# Fitting a minibinder to a Wanjuvirus putative nucleotidyl transferase

The binder covers a patch of strands, loops and helix edges on a putative nucleotidyl transferase from Wanjuvirus. It has 73 residues and meets this surface with two helices and the loop between them.

Target sequence: MNKTVAKVLALCEVVIGKQGWVVGGAARDIDFGREPSDWDIVIPMGSEDSAHGFQTAEKIFNVLSQELGGKWEVSEAYPEANSSFDQRYLAIVQFEGEDGTSVDILLARAMTCKAVIESFDANINQCALIVPEGIAPCVVWLTPDHVRPTKLEFLRNDLTPERALHVLKIAEEIGIESPSA

Starting binder: MSEKEELKAAVVEFLIQFLQLFDDDDDDDYDEIREHILNSLFKMADGDDDIFDLFKEWAEEVFEEKLKERKKK

Predicted structure:
Amino acid sequence: MNKTVAKVLALCEVVIGKQGWVVGGAARDIDFGREPSDWDIVIPMGSEDSAHGFQTAEKIFNVLSQELGGKWEVSEAYPEANSSFDQRYLAIVQFEGEDGTSVDILLARAMTCKAVIESFDANINQCALIVPEGIAPCVVWLTPDHVRPTKLEFLRNDLTPERALHVLKIAEEIGIESPSA
Amino acid sequence: MSEKEELKAAVVEFLIQFLQLFDDDDDDDYDEIREHILNSLFKMADGDDDIFDLFKEWAEEVFEEKLKERKKK
Repeated sequence: MNKTVAKVLALCEVVIGKQGWVVGGAARDIDFGREPSDWDIVIPMGSEDSAHGFQTAEKIFNVLSQELGGKWEVSEAYPEANSSFDQRYLAIVQFEGEDGTSVDILLARAMTCKAVIESFDANINQCALIVPEGIAPCVVWLTPDHVRPTKLEFLRNDLTPERALHVLKIAEEIGIESPSA
Repeated sequence: MSEKEELKAAVVEFLIQFLQLFDDDDDDDYDEIREHILNSLFKMADGDDDIFDLFKEWAEEVFEEKLKERKKK
């Protein structure tokens, strides 16, 4: 796993006092021996308290700035003009390290990482990375049958055409069969 | 520390993080979670049956400790 991402995960866990996980595309890419392009860290807060969520995101922002430098943004769940913010999350911290590493930190309302992963748009993204000290990172598939998919299945019907094509392209690149027509 | 003790600590940490992915109060999924863990430990053992037997032994210790924690609540 990328050393900057490992540091980000560890610092977030210290600040929040909760376990976080690298999830989705980065975890999938590691399982297939690919280089991840973007990193998502999920931290299940188990809370609907948006004010606390934002305060926590600001603490993470400050700690990451102090310890790692780099450039970052905080996106909050509080109402925007069009209320289009993803309601699964209390806040999102977007971090870019001085080495160019890009990480989104997703402070989720859900109680568990599994619950967040169940909301993902495709089965090829339903995985998490576990990084115990002293052994290589381990990818865990949280698909219904608990194994790496061999066939792409879309799990939501609200994807943009661009997102769906992106997911299909990834499936083709990693040798996963196209979904049933 | 011995290599075996270091490996056990790492595997136990893996198991604890694995179990934290799920809700502690979901008894109906527990058999599925155990099977999922055993599949992951099987992959980690990479064809070494003696290593896999150790992983299973250590997993049972973790499961027993988890059950004791639930009884305290």

Every structure and outcome here comes from computational prediction, not from measurement. Each round makes substitutions in the parent, the best design up to that point.

## L21A

Can alanine replace binder L21, which rests against target W21, C113 and L142 and forms a backbone hydrogen bond with K114? The substitution is predicted to weaken binding. The binder can no longer be placed reliably, probably because a methyl group leaves this hydrophobic pocket underfilled.

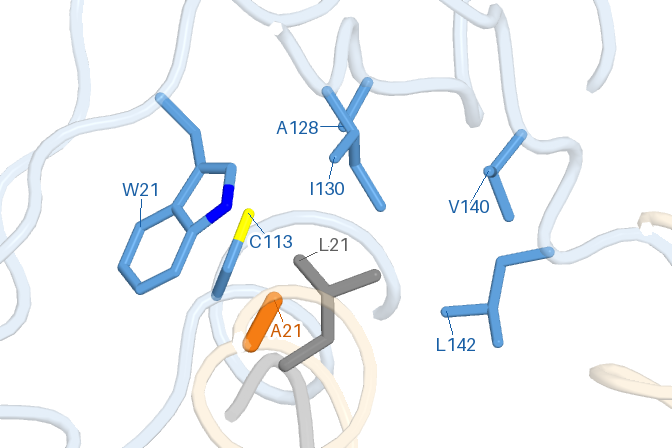
L21A near target W21, C113 and L142, with the old side chain gray, the new one orange and target residues blue, as in all close-ups. Dashes in these pictures mark polar contacts in a single prediction; the discussion ignores those that don't recur across predictions.

## L21Y

What about tyrosine in place of that same leucine? Predicted affinity decreases sharply. The binding mode is again uncertain, and a rigid ring with a polar tip may not fit the pocket.

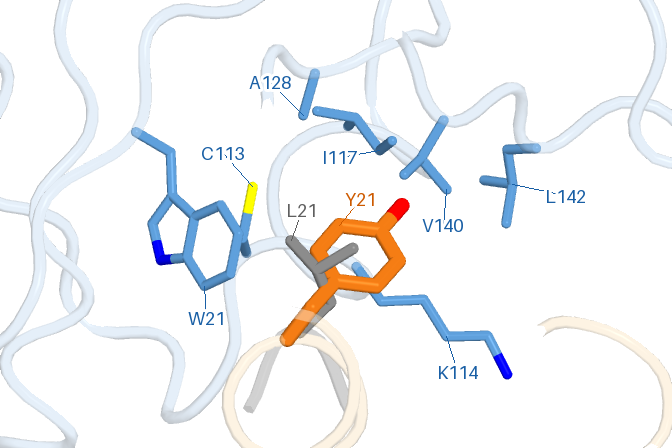
L21Y near target W21, C113 and L142.

## A10L

Binder A10, in the first helix, touches target I135; how does leucine fare there? The calculation disfavors it. No dependable arrangement emerges, perhaps because the larger side chain crowds the target loop.

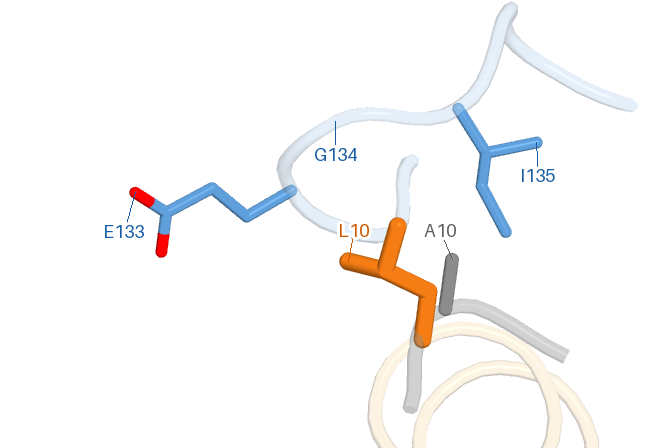
A10L beside target E133, G134 and I135.

## F22Y

What does a hydroxyl do to binder F22, a loop residue lying against target K114 and L142? It is predicted to improve binding, and F22Y enters the parent. Tyrosine keeps both contacts, while binder A10 gains one with target G134. The hydroxyl may suit this partly polar edge, though it shows no new hydrogen bond.

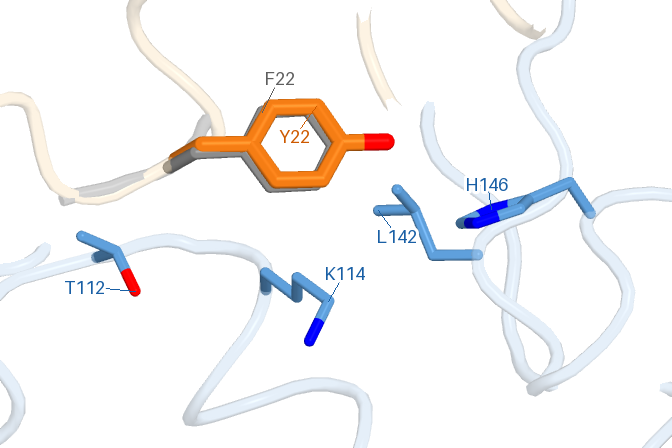
F22Y with target K114, L142 and H146.

## Q20A+L21M+H36T

Binder Q20 touches target W21, L21 fills its pocket, and H36 in the second helix meets target H146 and hydrogen-bonds to the W141 backbone. What if all three change? Predicted affinity stays about the same, so the parent stands. A20 still touches target W21 and M21 also reaches A128, but T36 gives up the hydrogen bond. Gains and losses may cancel.

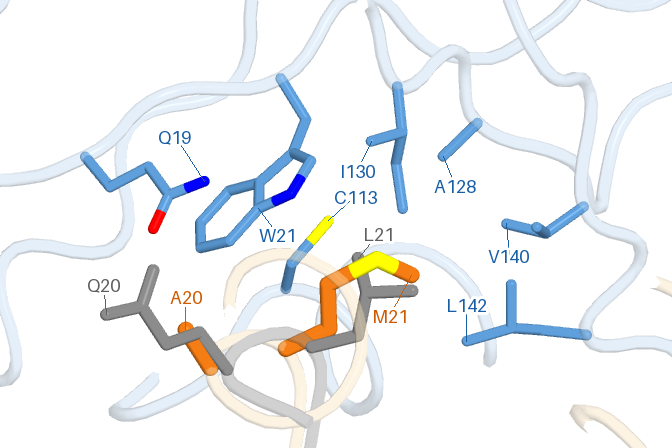
Q20A and L21M near target W21, C113 and A128.

## F18V+E32D

What happens on shortening both binder F18, which covers target I130 and V140, and E32, which grazes H146? The pair is predicted to impair binding severely. V18 scarcely reaches its neighbors and D32 has no lasting partner, so lost packing is a plausible cause.

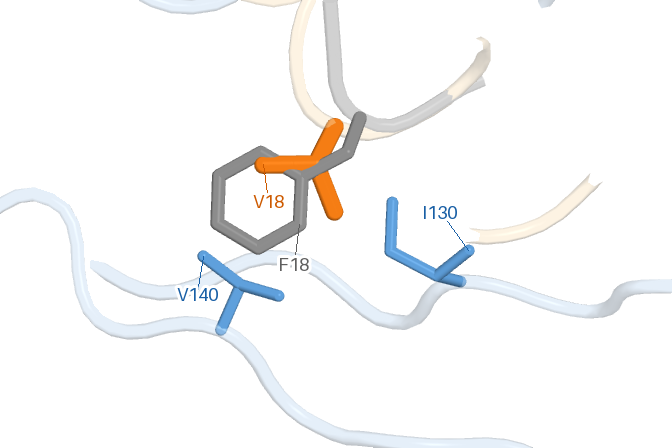
F18V beside target I130 and V140.

## F18V+E32D+H36T

How do those two substitutions fare when binder H36, with its contacts to target W141 and H146, also becomes threonine? The trio is predicted to strengthen binding and is carried forward. V18 and T36 touch the target only lightly, but D32 now hydrogen-bonds to target H146 and forms a salt bridge with K114, despite the nearby negative charge of E118. Binder D29 pairs with K114 too.

Only H36T separates this round from the previous one, so it makes the difference in this setting. The smaller residue may let the second helix settle closer.

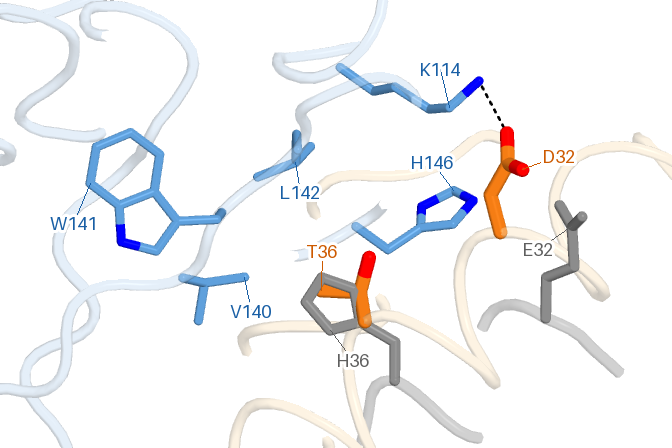
E32D and H36T near target K114, W141 and H146.

## L21Y+Y22Q+N39V

Binder L21 occupies its pocket, Y22 leans on target K114 and L142, and N39 touches V147 and hydrogen-bonds to the H146 backbone. What comes of replacing them together? The calculation strongly disfavors the combination. The complex has no reliable geometry. L21Y could be enough to explain this, given its earlier result, so the other two cannot be judged.

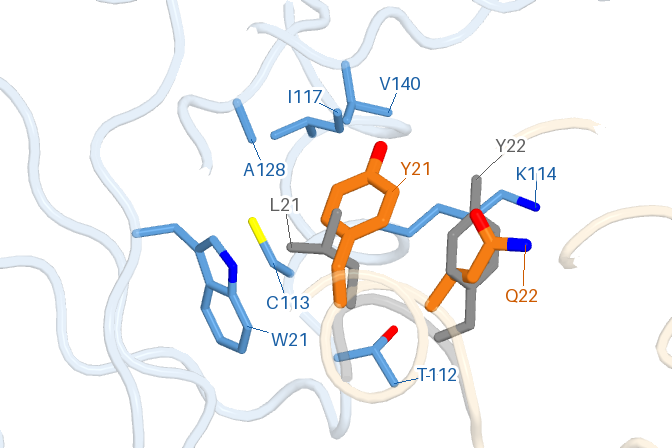
L21Y and Y22Q near target W21, C113 and K114.

## Y22W+D23N

What if binder Y22, against target K114 and L142, grows to tryptophan while D23, brushing T112, loses its charge? These substitutions are predicted to diminish binding. Both positions keep their contacts, but binder D32 loses its salt bridge to target K114. Either change might disturb that pairing.

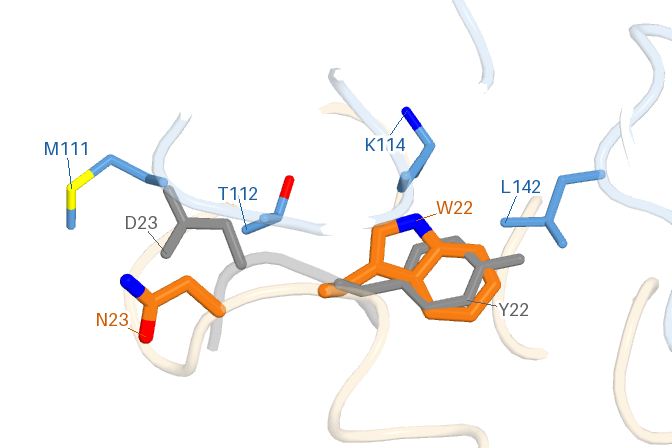
Y22W and D23N beside target T112, K114 and L142.

## F14Y

Binder F14 nestles among target I130, P132, C138 and V140; what does a hydroxyl do here? Predicted affinity drops steeply. The ring keeps the same neighbors, so its contacts do not explain the result. Burying a polar group without a hydrogen-bond partner is a likely cost.

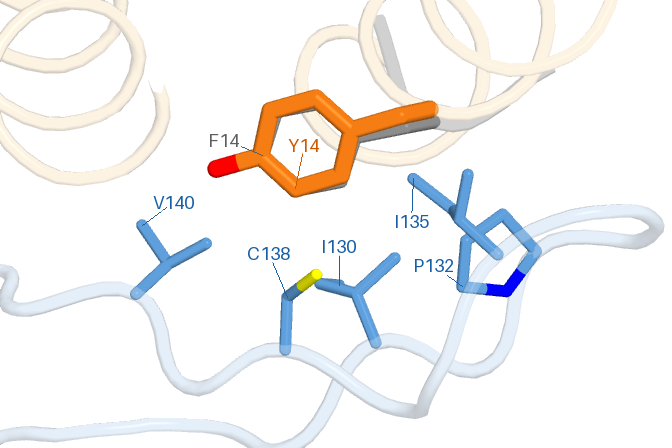
F14Y among target I130, P132, C138 and V140.

## D29R

What follows from reversing the charge of binder D29, a salt-bridge partner of target K114? Binding is predicted to weaken greatly. R29 finds no stable contact, and binder D32 packs less against K114. Repulsion between arginine and lysine probably contributes.

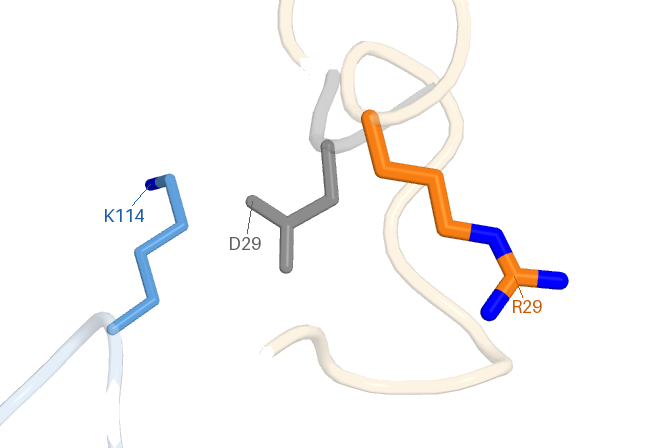
D29R near target K114.

## L21W+T36Y

How do aromatic rings fare in place of binder L21, in its pocket, and T36, which skims target V140, W141 and H146? They are predicted to impair binding heavily. The binder's position becomes uncertain. Crowding is plausible at either site, and this round cannot separate them.

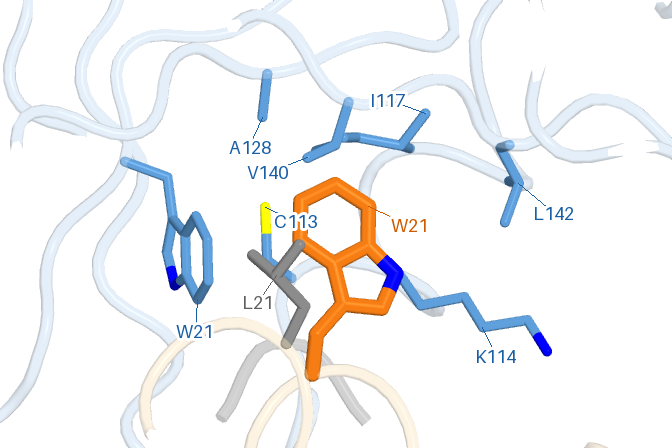
Binder L21W near target W21, C113 and L142.

## N39D

Can aspartate stand in for binder N39, which touches target V147 and hydrogen-bonds to the H146 backbone? Predicted affinity decreases. D39 holds neither contact, possibly because it cannot donate a hydrogen bond as the amide can.

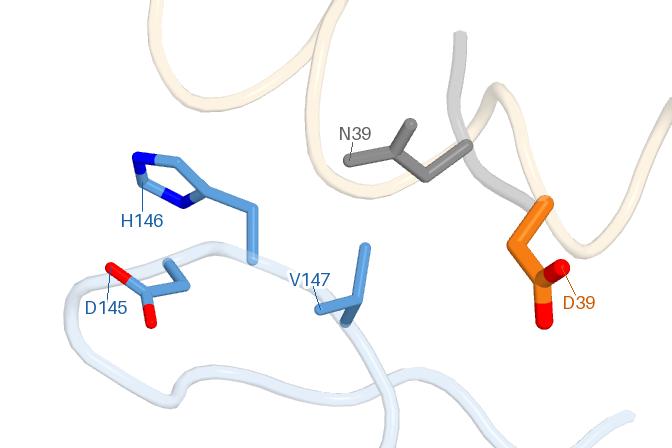
N39D near target D145, H146 and V147.

## T36Y

What does tyrosine alone do in place of binder T36, with its light touch on target V140, W141 and H146? The substitution is strongly disfavored by the calculation. Y36 hydrogen-bonds to the target V139 backbone and lies against V140 and H146, yet binder F14, Q20 and D32 each lose a packing contact. The ring may win local contacts by displacing the rest of the interface.

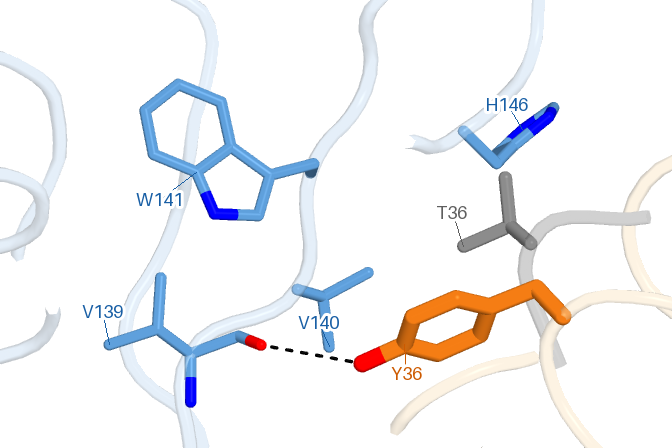
T36Y beside target V139, V140 and H146.

## L7A

Binder L7 only grazes target I135, so what does trimming it do? It is predicted to diminish binding. A7 falls out of reach, and binder A10 and M44 lose contacts with target G134 and I135. Leucine may help support this end of the interface.

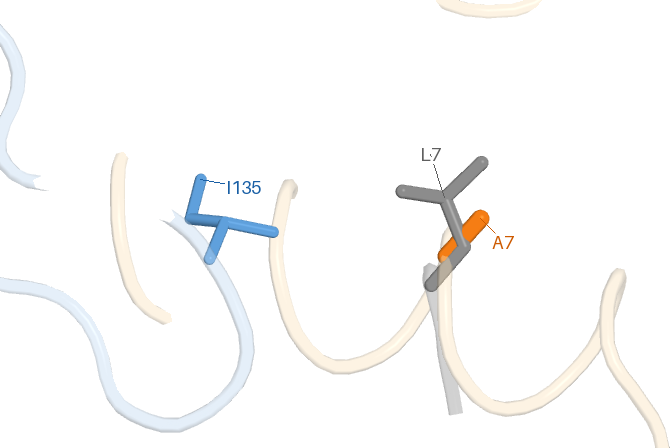
L7A near target I135.

## L21M+N39Y

What if binder L21, in its pocket, becomes methionine while N39, beside target H146 and V147, becomes tyrosine? Together they are predicted to boost binding, and both join the parent. M21 keeps leucine's contacts. Y39 lies along target V147 and R148 and hydrogen-bonds to the R148 backbone, while binder D29 loses its salt bridge. The longer reach of Y39 may help, but neither substitution is tested alone.

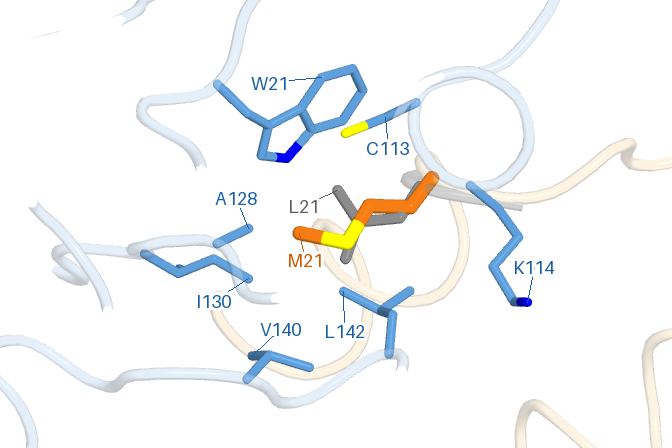
L21M among target W21, C113, I130 and L142.

## E13R+F14M+E35Y

Binder E13 touches target P132 and hydrogen-bonds to the E133 backbone, F14 contacts I130, C138 and V140, and E35 meets H146. How does replacing all three turn out? Predicted affinity decreases markedly. R13 keeps the hydrogen bond and Y35 stays against target H146, but M14 leaves I130 and V140, touching P132 and C138. Losing the ring is a plausible cause, though it is not isolated.

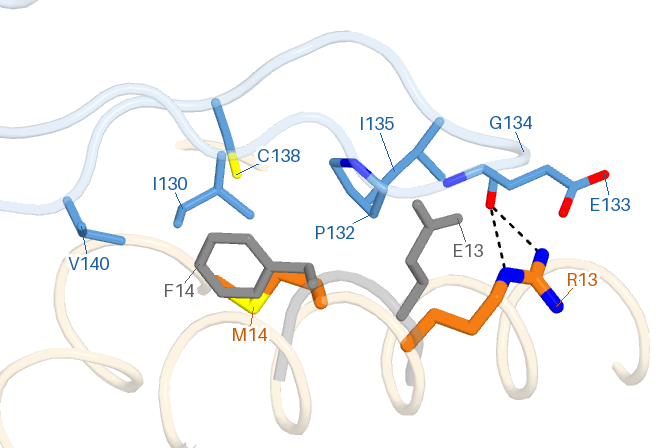
E13R and F14M near target I130, P132, E133 and C138.

## E6K+I33A

Neither binder E6 nor I33 makes lasting contact with the target; what does changing them do? Predicted binding is essentially unchanged, and the parent is kept. K6 and A33 also stay clear of the target, which probably explains the tolerance.

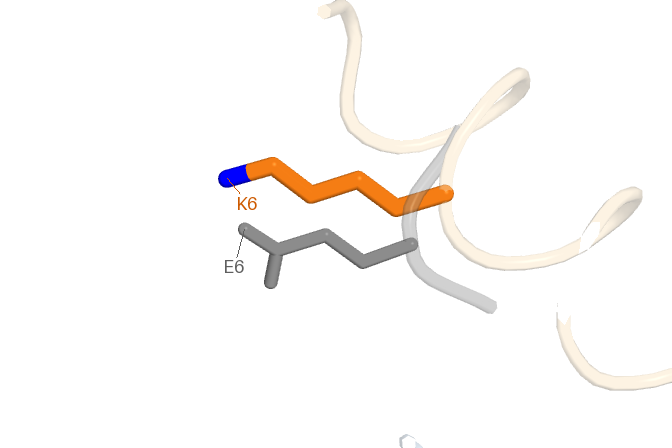
E6K, with no target residue close enough to be drawn.

## What the target wants

The best design carries F18V+L21M+F22Y+E32D+H36T+N39Y. It is predicted to bind far more strongly than the starting binder, with a confidently modelled interface.

Final binder: MSEKEELKAAVVEFLIQVLQMYDDDDDDDYDDIRETILYSLFKMADGDDDIFDLFKEWAEEVFEEKLKERKKK

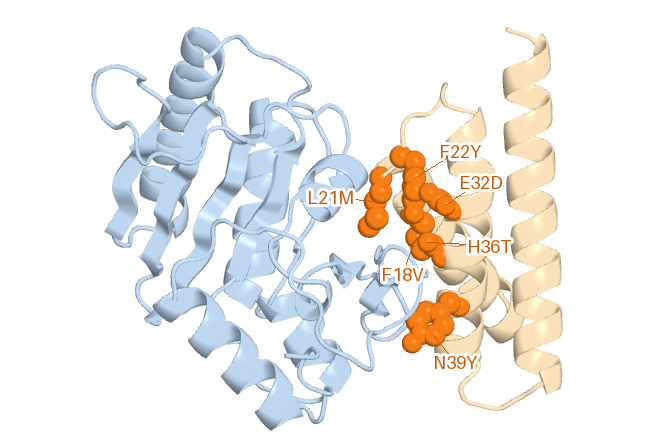
The final complex, with the target pale blue, the binder pale orange and side chains that differ from the start as orange spheres.

The predictions favor two hydrophobic anchors on the binder's first helix. One is phenylalanine at 14, against target I130, C138 and V140. The other is leucine or methionine at 21, among target W21, C113, I130 and L142. Near target I135, they prefer to keep binder L7 large and A10 small. In the binder's loop, they favor tyrosine at 22, against target K114 and L142.

On the second helix, the calculations favor acidic residues near target K114 and H146, with a small threonine at binder position 36. V18 and D32 are favored only in company with that threonine. At 39, asparagine or tyrosine can hydrogen-bond to the target backbone, and tyrosine is part of the best design.

The predictions argue against alanine or a bulky ring at binder position 21, a hydroxyl on the ring at 14, a positive charge at 29, tyrosine at 36 and aspartate at 39. Extra contacts at one position seem to help only when the rest of the interface stays seated.